The target was a plasmid stabilization protein from Micrococcales, and the binder was an antibody Fv.

Target sequence: MTLDWNEHPEAREEFLHAHDRYLGIEDGRLGDEFADVAESAAELILQWPDAPPPYRGRRRDPMIRTWHLGKFPYNLIYVVREGEVFVLAYAPEARRPGYWVHRLNG

Starting design: VH: QITLKESGPTLVKPTQTLTLTCTFSGFPSSPFGVKVSWIRQPPGKALEWLASILSYDNKINNPSLKSRLTVTKDTSKNQVVLTMTNMDPVDTATYYCARMPPSGGGRYYLDIWGQGTLVTVSS VL: DIQMTQSPSSLSTSVGDRVTITCRASQDISNYLAWYQQKPGKAPKLLIYAASSLQSGVASRFSGSGSGTDFTFTISSLQPEDVATYFCQQYDKYPYTFGQGTKLEIK

The site was mostly helical. Target F15, A38 and A42 offered a nonpolar patch, with the acidic D32, D36 and E39 alongside. Residues are numbered sequentially along each chain, not by an antibody scheme. Every structure and every effect on binding described here was computed, and none was measured. Each round was compared with the best design so far, called the reference.

## Round 1

The heavy chain took F to K at position 32 and P to Q at position 102. F32 had rested against target F15, A38, E39 and A42, and P102 against target D36 and E39. The call for this pair was that predicted binding went down.

The variant could not be placed reliably. Putting a charge on a largely nonpolar patch was a plausible cost, but neither change was tested alone.

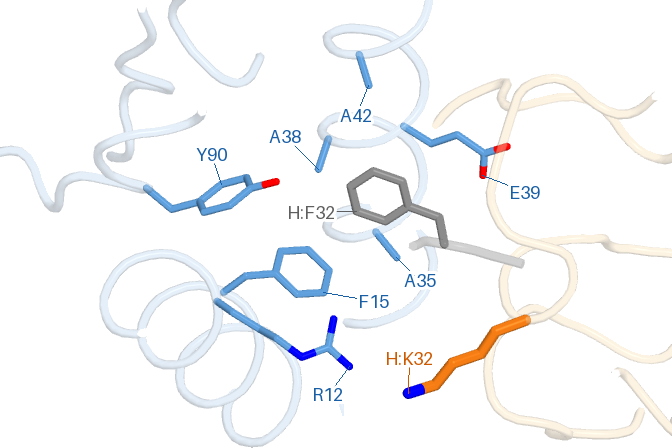
Heavy-chain F to K at position 32, overlaid on the reference pose, with the old side chain gray, the new one orange and target residues including F15, A38, E39 and A42 blue. The close-ups each come from a single predicted structure, whose polar contacts are dashed; the discussion ignores those that don't recur across predictions.

## Round 2

Heavy-chain Y to I at position 108 came with light-chain Q to H at position 55. Y108 had lain against target D36 and hydrogen-bonded to it, while Q55 had no consistent contact. Against the reference, the pair was predicted to lose on binding.

No dependable pose emerged. Isoleucine lacks the hydroxyl that lets tyrosine bond to a carboxylate, which may have contributed.

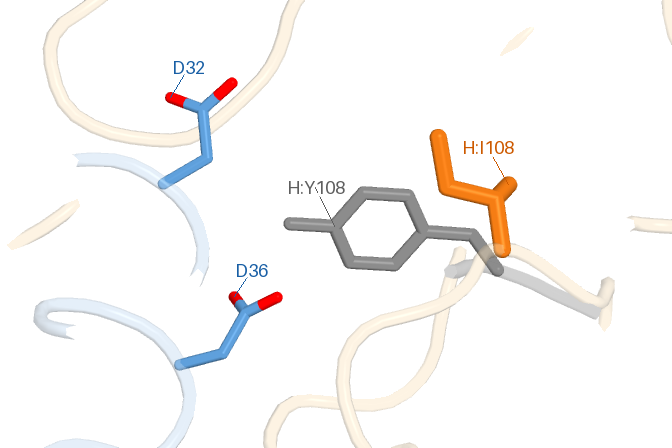
Heavy-chain Y to I at position 108, overlaid on the reference pose beside target D32 and D36.

## Round 3

The only change was heavy-chain K to R at position 35, where lysine had formed salt bridges with target D36 and E39. Afterward, the antibody was predicted to bind more loosely.

Its placement was uncertain. Since the charge was preserved, arginine's larger, flatter tip may have fitted the two acids less well in this setting.

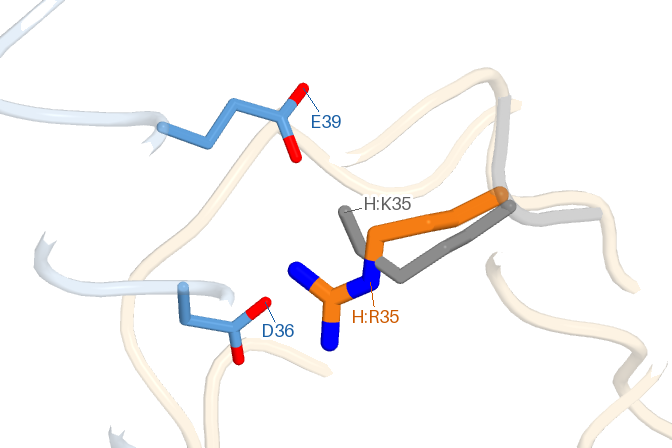
Heavy-chain K to R at position 35, overlaid on the reference pose beside target D36 and E39.

## Round 4

Heavy-chain L to Y at position 54 replaced a leucine that only grazed target D32. The change seemed unfavorable to predicted binding.

There was no trustworthy pose to explain why, though the ring may have been too bulky.

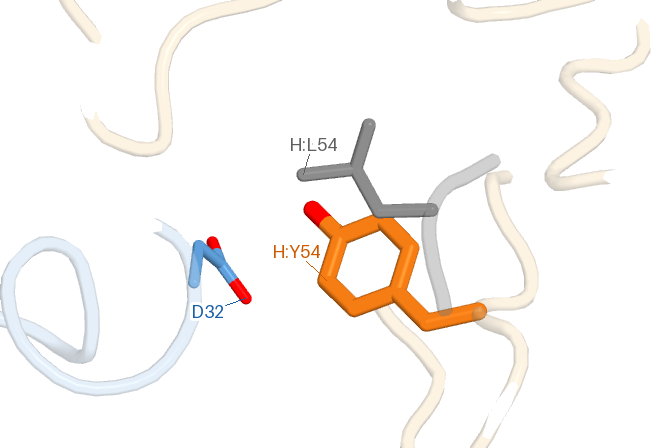
Heavy-chain L to Y at position 54, near target D32.

## Round 5

Light-chain K to S at position 93 replaced a lysine with no stable target contact. When it entered the reference, predicted binding improved.

The serine brushed target R29. Removing a positive charge near that arginine probably mattered more than so light a contact. This variant became the reference.

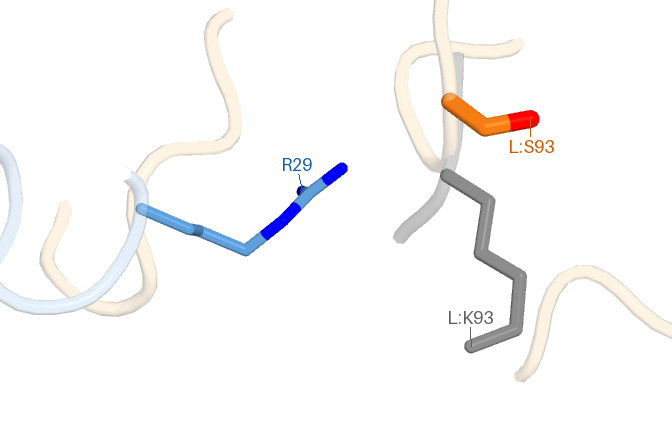
Light-chain K to S at position 93, near target R29.

## Round 6

The heavy chain took L to Y at position 54 and S to V at position 55. In the new reference, L54 sat against target D32 and S55 just reached target A35. The prediction for the pair was that binding fell sharply.

The pose was unresolved. Tyrosine had already been unfavorable alone, and valine's share could not be separated.

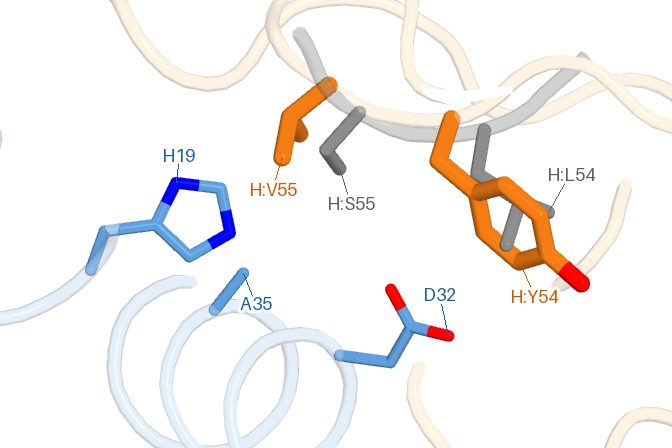
Heavy-chain L to Y at position 54 and S to V at position 55, with target H19, D32 and A35.

## Round 7

Heavy-chain F to Y at position 32 added a hydroxyl to the ring that lay on target F15, A38, E39 and A42. It lost to the reference on computed binding.

Tyrosine kept those contacts and added a hydrogen bond to target Y90, so the contacts alone did not explain the loss. Stripping water from the hydroxyl may have cost more than the bond returned.

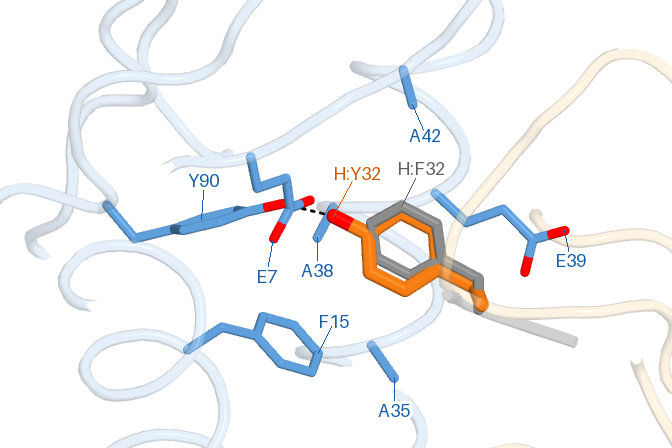
Heavy-chain F to Y at position 32, with target F15, A38, E39, A42 and Y90.

## Round 8

Heavy-chain K to R at position 35 was combined with L to Y at position 54. K35 had paired with target D36 and E39, and L54 had leaned on target D32. After both changes, the antibody was expected to bind far more loosely.

No reliable pose was found. Each change had been unfavorable alone, and their costs appeared to accumulate.

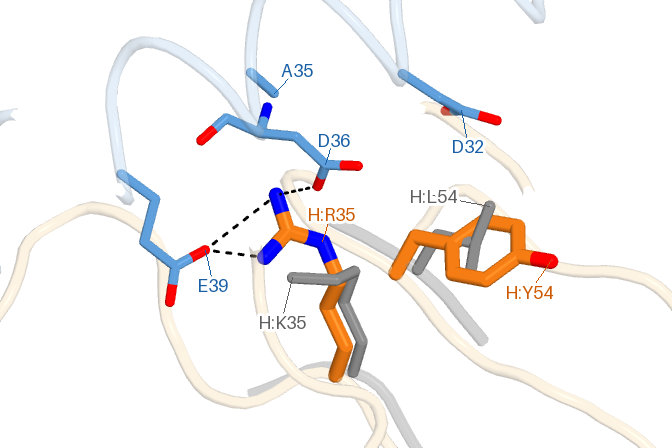
Heavy-chain K to R at position 35 and L to Y at position 54, with target D32, D36 and E39.

## Round 9

Heavy-chain L to Y at position 54 came with light-chain Y to W at position 96. L54 had contacted target D32, whereas Y96 had no lasting contact. In the model, the pair seemed unfavorable to binding.

Placement was again uncertain. The tryptophan evidently did not make up for the heavy-chain tyrosine.

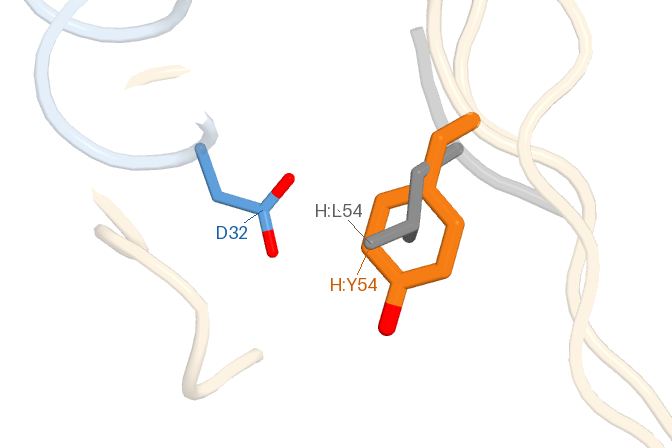
Heavy-chain L to Y at position 54, beside target D32.

## Round 10

The heavy chain took R to M at position 99 and G to R at position 105. R99 had skimmed target E43, and G105 target R29 and E33. With both introduced, predicted binding was greatly weakened.

Without a settled pose, the cause stayed open. Losing a positive charge near an acid could have hurt, as could crowding a loop position that had no side chain.

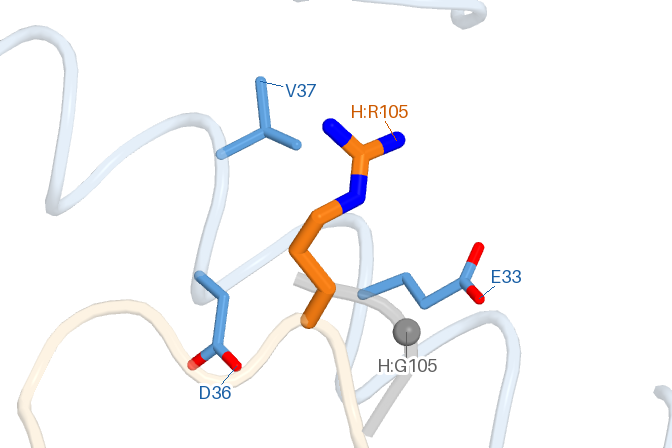
Heavy-chain G to R at position 105, with target E33, D36 and V37.

## Round 11

Heavy-chain K to R at position 35 was paired with S to V at position 55. K35 had bridged target D36 and E39, and S55 had lightly touched target A35. The call was that predicted binding rose substantially, and this variant became the reference.

The pose shifted. On the heavy chain, R35 kept only the salt bridge to target E39, V55 settled against target F15, L54 met target H19 and L23, and F32 reached target Y90. In exchange, heavy-chain Y56 left target H19, P102 left target E39, and N58 lost its hydrogen bond to target D32.

Broader nonpolar packing probably outweighed those losses. Both changes had appeared in losing variants, so their value seemed to depend on their neighbors, perhaps including leucine at heavy-chain position 54.

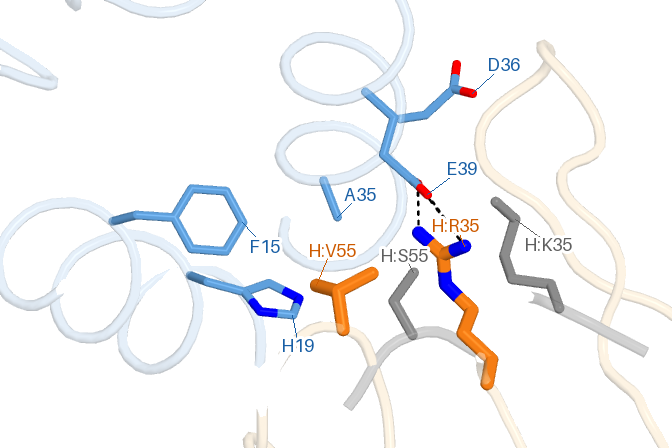
Heavy-chain K to R at position 35 and S to V at position 55, with target F15, H19, D36 and E39.

## Round 12

Heavy-chain V to N at position 55 put a polar side chain of similar size where valine had contacted target F15. Against the reference, it was predicted to lose heavily on binding.

Asparagine only grazed target A35 and E39, and the pose moved. Heavy-chain P31, Y56 and P102 picked up target R12, H19 and E39, respectively, but L54 lost target H19 and L23, and F32 lost target Y90. This single change suggested that valine's hydrophobic contact held the wider arrangement in place.

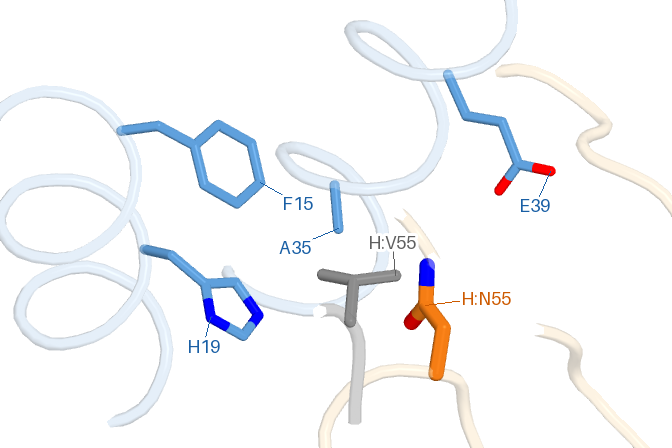
Heavy-chain V to N at position 55, with target F15, H19, A35 and E39.

## Round 13

The heavy chain took F to Y at position 32 and V to I at position 36. F32 had nestled among target F15, A38, E39, A42 and Y90, while V36 had no regular contact. Afterward, the antibody was predicted to bind much more loosely.

Tyrosine again hydrogen-bonded to target Y90, and the pose shifted. Heavy-chain R35, Y56 and P102 gained contact with target D36, H19 and E39, respectively, while L54 and V55 came away from target H19, L23 and F15. The hydroxyl may have displaced that packing, although isoleucine could have contributed.

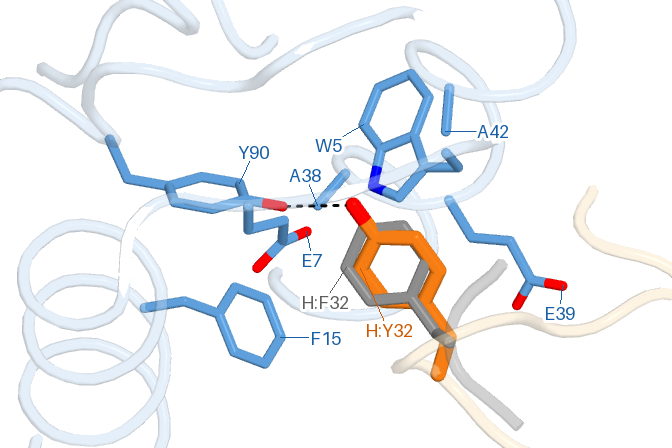
Heavy-chain F to Y at position 32, among target F15, A38, E39, A42 and Y90.

## Round 14

Heavy-chain F to K at position 32 came with light-chain Y to A at position 94. F32 had occupied the patch around target F15. Y94 had lain on target G28 and D32, hydrogen-bonding to D32 and, backbone to backbone, to D27. The pair seemed strongly unfavorable to predicted binding.

No pose was convincing. Removing aromatic contacts from both chains was a likely cause.

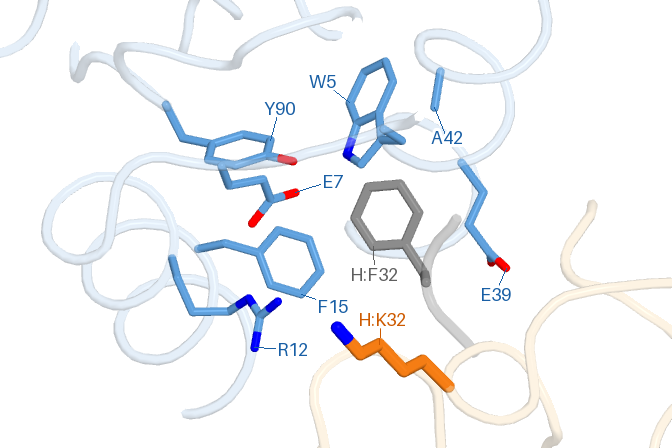
Heavy-chain F to K at position 32, overlaid on the reference pose near target F15, E39, A42 and Y90.

## Round 15

The heavy chain took F to R at position 32 and Y to S at position 108. F32 had filled the same patch, and Y108 had rested on target D32 and hydrogen-bonded to its backbone. When both entered the reference, computed binding was greatly weakened.

The contacts could not be assigned. Arginine probably suited the nonpolar patch poorly, and serine was probably too short to stand in for tyrosine.

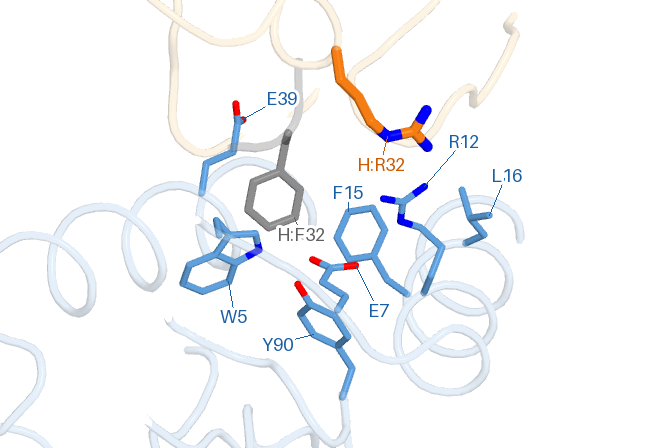
Heavy-chain F to R at position 32, overlaid on the reference pose near target R12, F15, E39 and Y90.

## The final design

The best design came from round 11. It carried light-chain K to S at position 93, heavy-chain K to R at position 35 and heavy-chain S to V at position 55. Its predicted binding was far better than the starting design's, and its interface was modelled with moderate confidence.

Final design: VH: QITLKESGPTLVKPTQTLTLTCTFSGFPSSPFGVRVSWIRQPPGKALEWLASILVYDNKINNPSLKSRLTVTKDTSKNQVVLTMTNMDPVDTATYYCARMPPSGGGRYYLDIWGQGTLVTVSS VL: DIQMTQSPSSLSTSVGDRVTITCRASQDISNYLAWYQQKPGKAPKLLIYAASSLQSGVASRFSGSGSGTDFTFTISSLQPEDVATYFCQQYDSYPYTFGQGTKLEIK

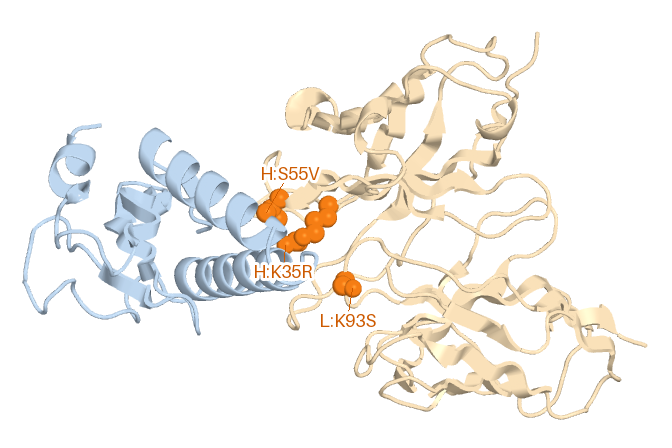
The final complex, with the target pale blue, the binder pale orange and side chains that differ from the start as orange spheres.

## What the predictions favored

The predictions favored hydrophobic heavy-chain residues around target F15: phenylalanine at position 32, valine at 55, and leucine at 54 reaching target H19 and L23. Heavy-chain Y56, never varied, also lay on target F15 and hydrogen-bonded to target E7.

Along the acidic helix, they favored a positive charge at heavy-chain position 35 facing target E39, with arginine succeeding only alongside V55. Heavy-chain Y108 and light-chain Y94 supplied rings and hydrogen bonds at target D32, though neither was changed alone. Near target R29, small, neutral serine was preferred to lysine at light-chain position 93.

They disfavored tyrosine at heavy-chain positions 32 and 54 and asparagine at 55, and every variant with a positive charge at 32 lost. An added hydrogen bond did not by itself mean better predicted binding, and a change that lost alone could still belong to a winning pair.